Substitutions in a minibinder against a terminase small subunit

The site on the terminase small subunit from Pseudomonadota posed a problem of mixed chemistry. Its helices presented leucines, alanines and a methionine among many charged side chains, most of them acidic, and a loop added two aromatic rings. A binder had to cover the nonpolar surface while leaving the charges paired or exposed to water.

Target sequence: MTTLQKKAKGARPSYFQDPAVDKILAITLALAGEVAVLRDRLDTVERLAADGKPISPTAVDAFQATPDIRATRDQWRDGFLDVVLRAVHQEMEELERKAEQSPYEEAISAVEAA

Starting minibinder, 90 residues long and the first reference: QRRRRRRFQFFFAFLIFLLIILKMLKKVKKILKKKKKKKKKKKKKEEDEGYDEEEEEEVEEAGNRLRKEIQQIKKFYKMLKFFFRDDFNQ

The predicted pose of the binder on its target:
């Protein structure tokens, strides 16, 4: 009953007729978030090593990212999302290209895809 | 604990925007499919001489809707990247 109450609270919107798709998306995003956390910790380890500092769970937890380091991590996150969501990103680019295609470009694209 | 609460908030925003993007991509595919069908009809009529102004207007309207939907998808994708960053508007 507790599990059903969590579902009934409506914490997650359903945008698809198949609830399994919503669950798979939620799991995928949770995994992406955990990977990002691990990458940040790896980045911290690499920076401590480069500075010749001790590496330990305590040192990594205590690390304070500067604005420059945060910006570098944000650049990584942008690229990481492009990889994780490649199917979405590629489809967006493909649909945009098809929407702007001229008749000549359509003929060339048909030959190259064959 | 502060990182856990930030991640939970990012997760909900992430899920919502990603679901919106996927739904809009499905819509764009339908619009593009309709535009291709109208283009084939237009080419066929040009060979048989003449064309229907209503069909030409429908092709142009489908193209305009497609451009609007693609622009919105790009905005949502940009917002999705923003919410994934570890420094929420800082």

All structures and binding outcomes here were computed predictions, not measurements.

1. The predicted outcome of L25F/D87Y for engagement of the target was essentially no change, and the reference stayed. In the binder's first helix, Leu25 had rested against target Glu91 and Met92, and the larger Phe25 also reached Val88 and Leu95. Binder Lys29 lost its packing on Glu91 and Leu95, which may have offset the gain. Binder loop position 87 made no steady contact with either side chain.

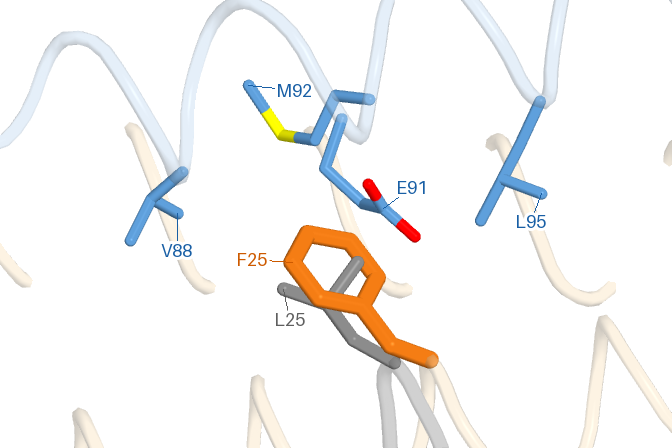
L25F beside target Val88, Glu91, Met92 and Leu95, with the old side chain gray, the new one orange and target residues blue. The close-ups each come from a single predicted structure, whose polar contacts are dashed; some don't hold up in repeat predictions, and the text doesn't count them.

2. Once L19I/L80I was made, the binder was expected to grip the target about as tightly as the reference, which was retained. Binder Leu19 had touched target Phe16, while Ile19 also met Tyr15 and Asp22. Position 80, in the binder's second helix, only grazed the target in both forms. The added contacts brought no evident benefit.

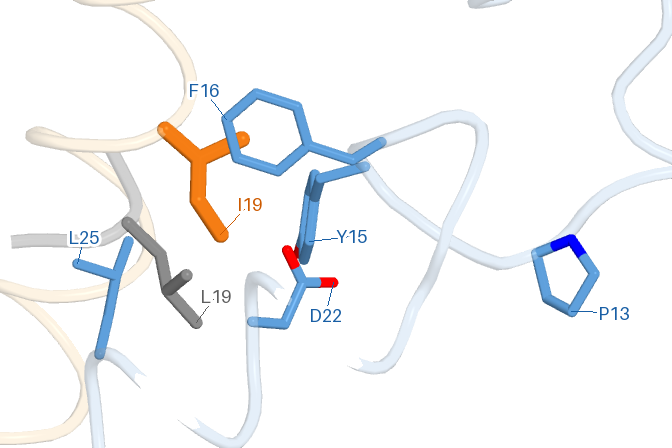
L19I with target Tyr15, Phe16, Asp22 and Leu25.

3. Following I70V/F84Y, the binder was predicted to bind less tightly, and the mutant was dropped. Binder Ile70 had lain against target Leu95 and Glu96, and Phe84 had occupied a pocket formed by target Ala32, Gly33, Ala36, Arg77, Phe80 and Leu81. The mutant could not be placed reliably. Either shortening the isoleucine or pushing a hydroxyl into a largely nonpolar pocket could have caused the loss.

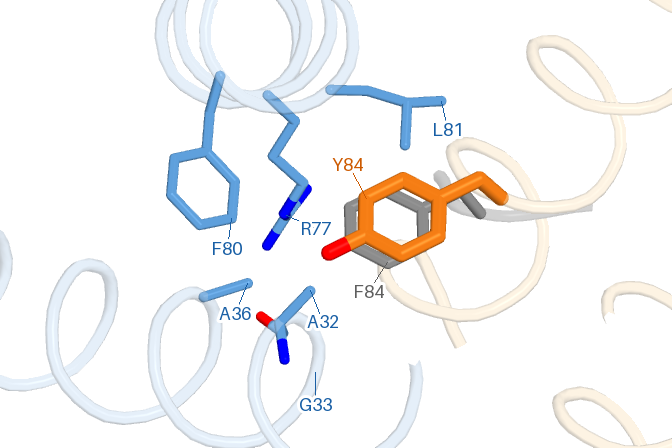
F84Y among target Ala32, Gly33, Ala36, Arg77, Phe80 and Leu81.

4. The computed outcome of K39E/K74R was an improvement, and this mutant became the reference. Binder Arg74 kept the lysine's salt bridge to target Glu96 and added packing on Met92. Binder Glu39 replaced a salt bridge to target Glu106 with a like-charge approach, ordinarily unfavorable. However, binder Lys36 now paired with Glu106 and hydrogen-bonded to the backbone of target Lys98, possibly compensating. The pair did not reveal which substitution mattered more.

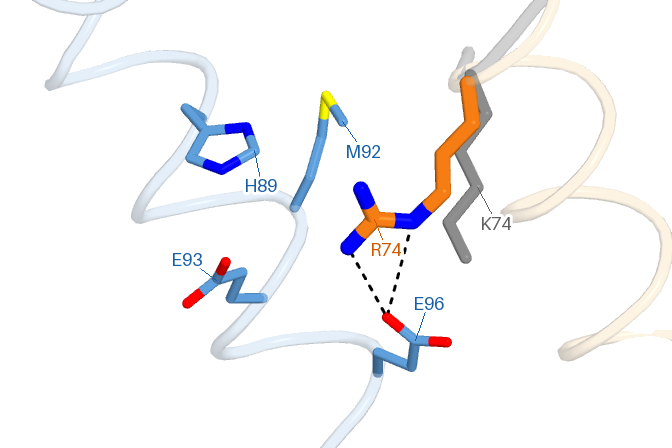
K74R near target His89, Met92, Glu93 and Glu96.

5. With I21H/L66N in place, the modelled grip was far looser than the reference's, and neither substitution was kept. Binder Ile21 had brushed target Val88, and Leu66 had covered target Ala99. No dependable structure emerged for the mutant. Both substitutions put polar groups in place of hydrocarbon, and asparagine is a poor helix former, so packing or the binder's fold may have suffered.

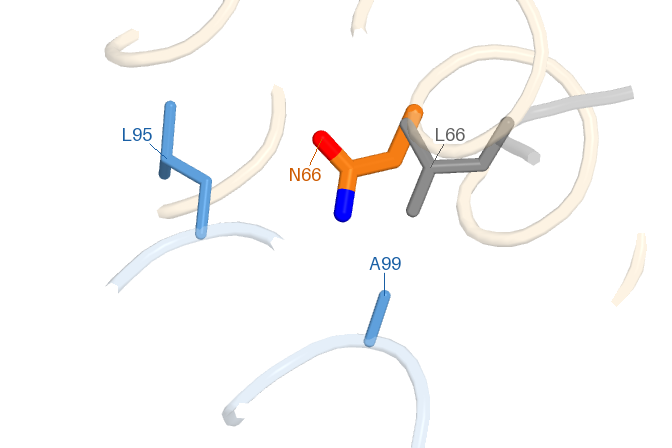
L66N beside target Leu95 and Ala99.

6. Following L25E/D87N, predicted binding was much weaker, and the reference stood. Binder Leu25 had contacted target Met92, whereas Asp87 had no lasting partner. The mutant's placement was uncertain, but a carboxylate on that nonpolar patch, close to target Glu91, was a plausible cause. The earlier tolerance of phenylalanine at binder position 25 fitted this reading.

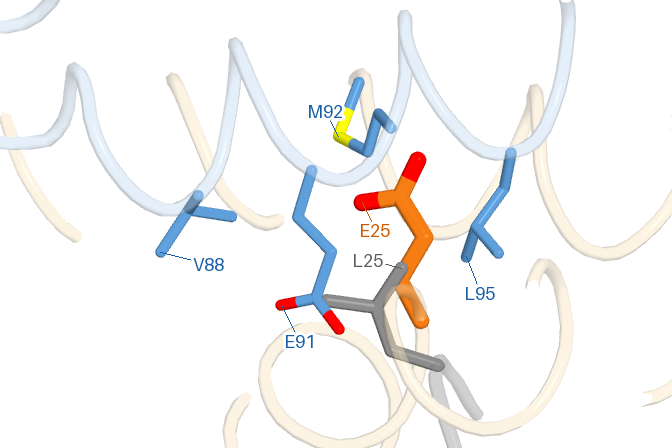
L25E laid onto the earlier design's pose, with target Val88, Glu91, Met92 and Leu95.

7. The predicted result of R7M/L18I/R74Q/F84M was a large loss, and the mutant was set aside. Binder Arg7 had only skimmed target Val37, but Leu18 had sat against target Leu29 and Leu85, Arg74 had paired with target Glu96, and Phe84 had filled its pocket. Glutamine cannot form a salt bridge, and methionine lacks a flat ring. With no trustworthy pose, the loss could not be assigned to any one substitution.

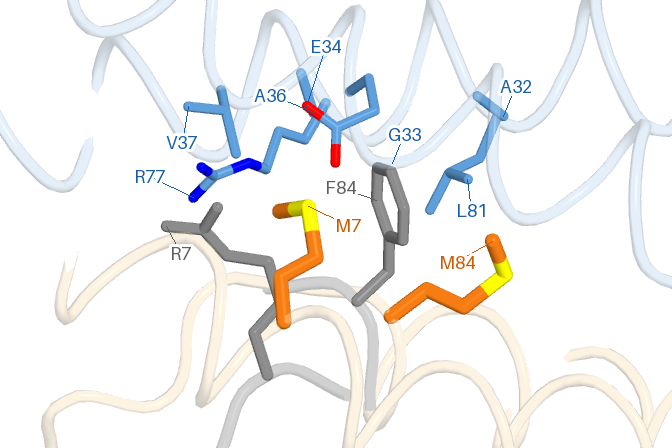
F84M and R7M with target Ala32, Gly33, Glu34, Ala36, Val37, Arg77 and Leu81.

8. Once L19I/D86E was made, the binder was expected to hold about as tightly as the reference, so nothing was carried forward. Binder Ile19 touched target Phe16 as well as the Tyr15 that leucine had reached in this reference, and binder Lys23 gained a hydrogen bond to the Tyr15 backbone. Neither acid at binder loop position 86 engaged the target steadily.

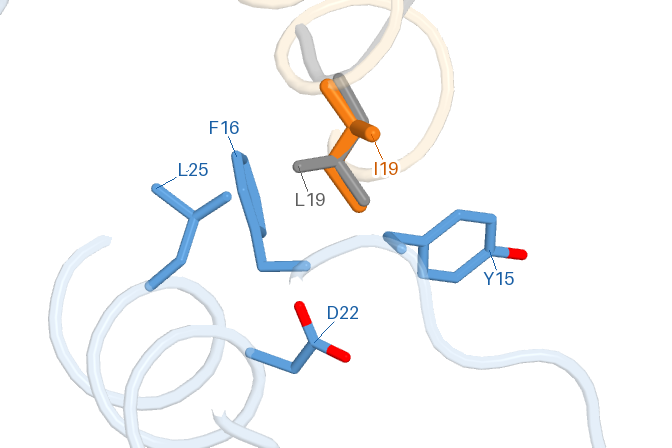
L19I near target Tyr15, Phe16, Asp22 and Leu25.

9. Following K23L/L32P, the binder was predicted to bind less tightly, and the reference remained. Binder Lys23 had leaned on target Tyr15, and Leu32 on target Lys98. The mutant's binding geometry was unresolved. Proline lacks the amide hydrogen that a helix uses, so distortion of the first helix seemed likely, although removing the lysine may have contributed.

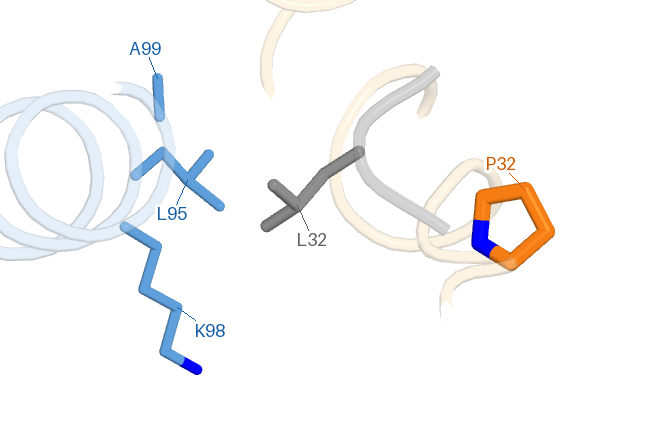
L32P laid onto the earlier design's pose, with target Leu95, Lys98 and Ala99.

10. The computed outcome of L19I/L25M/R74K/D86E was no appreciable change, and the mutant was not adopted. Binder Met25 extended the leucine's contact with target Met92 to Glu91 and Leu95, and Ile19 added target Phe16 and Leu25 to Tyr15. Binder Lys74 kept the bridge to target Glu96 but gave up Met92, Lys36 lost its backbone hydrogen bond, and Glu86 stayed unengaged. These gains and losses may have cancelled.

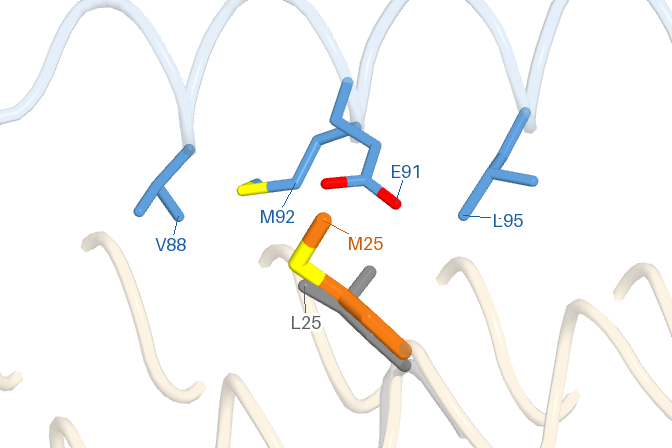
L25M among target Val88, Glu91, Met92 and Leu95.

11. Once F11L/L25I/K29I/R67L was made, the predicted grip was far looser, and the mutant was discarded. Binder Phe11 had covered target Leu29 and Gly33, and Leu25 had met target Met92. Binder Lys29 and Arg67 had formed salt bridges with target Glu91 and Glu100, respectively. No reliable complex was obtained, but taking two positive partners from an acidic helix offered a reasonable explanation.

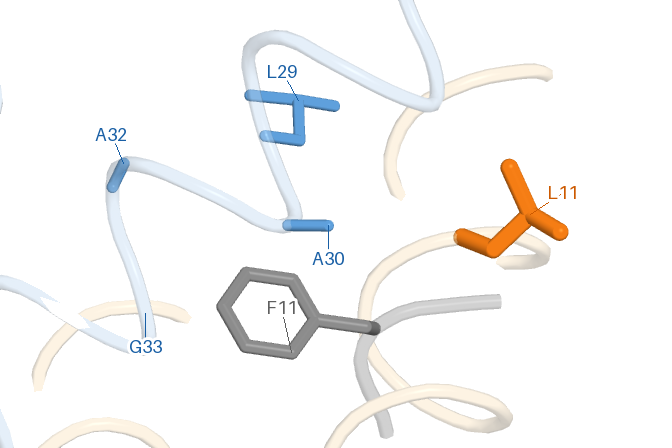
F11L laid onto the earlier design's pose, with target Leu29, Ala30, Ala32 and Gly33.

12. Following K43M/I70L, the binder was predicted to bind more tightly, and it became the reference. Binder Lys43 had made no steady contact, whereas Met43 settled against target Pro103, whose ring suits a nonpolar neighbor. Binder Leu70 reached target Leu95 in addition to the Glu96 that isoleucine had touched. Either addition could have helped, as could leucine's greater preference for helices.

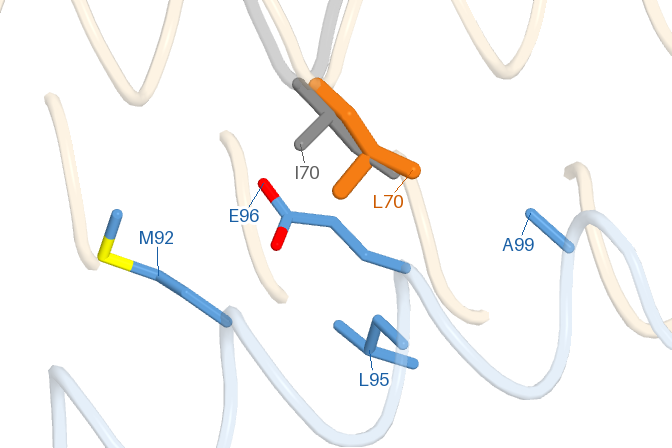
I70L with target Met92, Leu95, Glu96 and Ala99.

13. The predicted outcome of F11M/F14V/L19I/F88M was an improvement, and all four substitutions passed into the new reference. Binder Met11 and Val14 kept the phenylalanines' contacts with target Leu29, although Val14 no longer reached Leu81. Binder Ile19 traded target Leu25 for Tyr15 while keeping Phe16, and previously unengaged position 88 just brushed target Arg70. Binder Leu15, Leu18 and Leu22 gained packing on target Ala26, Leu29 and Leu25, respectively. Smaller side chains may have let the first helix seat better; L19I had shown no benefit in earlier combinations.

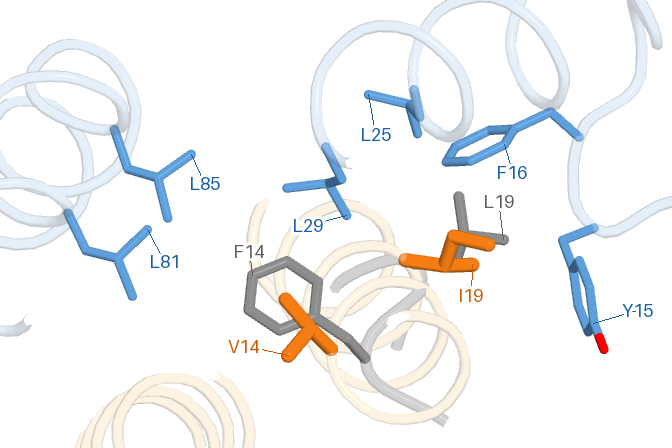
L19I and F14V with target Tyr15, Phe16, Leu25, Leu29, Leu81 and Leu85.

14. With K81H/F84I in place, the binder was expected to grip far more loosely than the reference, which was kept. Binder His81 touched target Asp78 and Leu81 but lacked the lysine's salt bridge to Asp82. Binder Ile84 lay against target Leu29, Leu81 and Leu85, abandoning most of the phenylalanine's pocket and the backbone hydrogen bond to Arg77. Binder Leu15 and Leu18 also lost target Leu29. Both the vacated pocket and the missing charge pair probably mattered, though they were not separated.

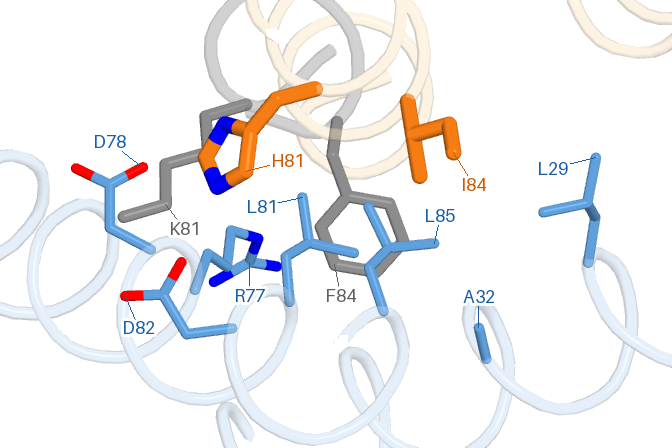
F84I and K81H with target Leu29, Ala32, Arg77, Asp78, Leu81, Asp82 and Leu85.

15. Following E47K/L66I, predicted binding was about as tight as before, and the reference was unchanged. Binder position 47 had no steady target contact with either charge. Binder Ile66 covered target Ala99 as leucine had, suggesting that this spot accepted either aliphatic shape.

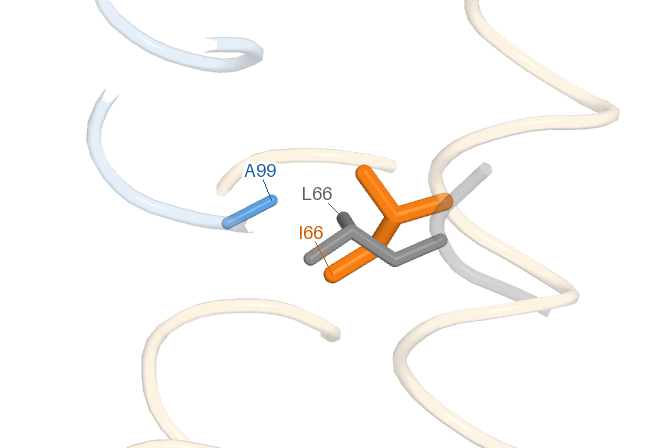
L66I beside target Ala99.

16. The computed outcome of K23F/K36E/L80A/M88R was a large loss, and the mutant was rejected. Binder Lys23 had hydrogen-bonded to the backbone of target Tyr15, and Lys36 to the backbones of target Lys98 and Gln101. The Phe23 and Glu36 side chains could not donate those bonds, and neither held a steady contact. Binder Ala80 lost the leucine's packing on target Leu85, and Arg88 lost a marginal touch on target Arg70. The penalty may have accumulated across these sites.

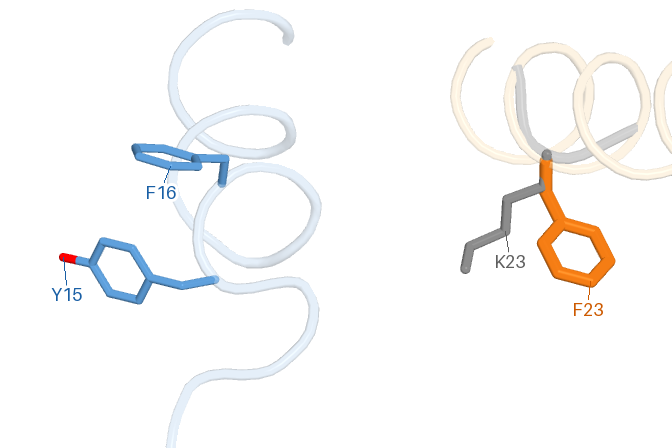
K23F near target Tyr15 and Phe16.

The best design was mutant 13, which carried F11M/F14V/L19I/K39E/K43M/I70L/K74R/F88M relative to the start. It was predicted to bind far better than the starting design, and its interface was modelled with confidence.

Final sequence: QRRRRRRFQFMFAVLIFLIIILKMLKKVKKILKKKKKKEKKKMKKEEDEGYDEEEEEEVEEAGNRLRKELQQIRKFYKMLKFFFRDDMNQ

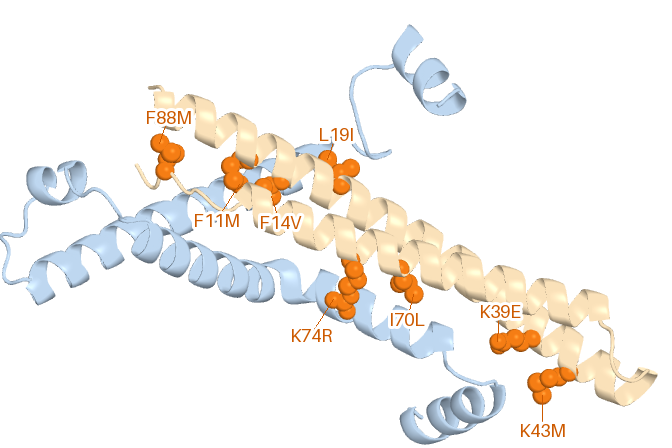
The whole final complex, with the target pale blue, the binder pale orange and side chains that differ from the start as orange spheres.

The predictions favored a nonpolar binder face bordered by positive charges. On the first helix, mid-sized nonpolar residues at 11, 14, 15, 18, 19 and 22 covered target Tyr15, Phe16, Leu25 and Leu29. Binder position 25 accepted leucine, methionine or phenylalanine against target Met92, while binder Met43, Leu66, Leu70 and Leu80 met target Pro103, Ala99, Leu95 and Leu85, respectively. Phenylalanine appeared to suit binder position 84, since every mutant replacing it fared worse. At the borders, binder Lys29, Arg67, Arg74, Lys81 and Arg85 paired with target acids, and binder Lys23 and Lys36 donated hydrogen bonds to the target backbone.

Because substitutions came in groups, these preferences remained inferences. Within that limit, the predictions favored keeping the ring at 84 and the basic border, and avoiding proline within a helix or polar side chains at nonpolar binder positions such as 21, 25 and 66.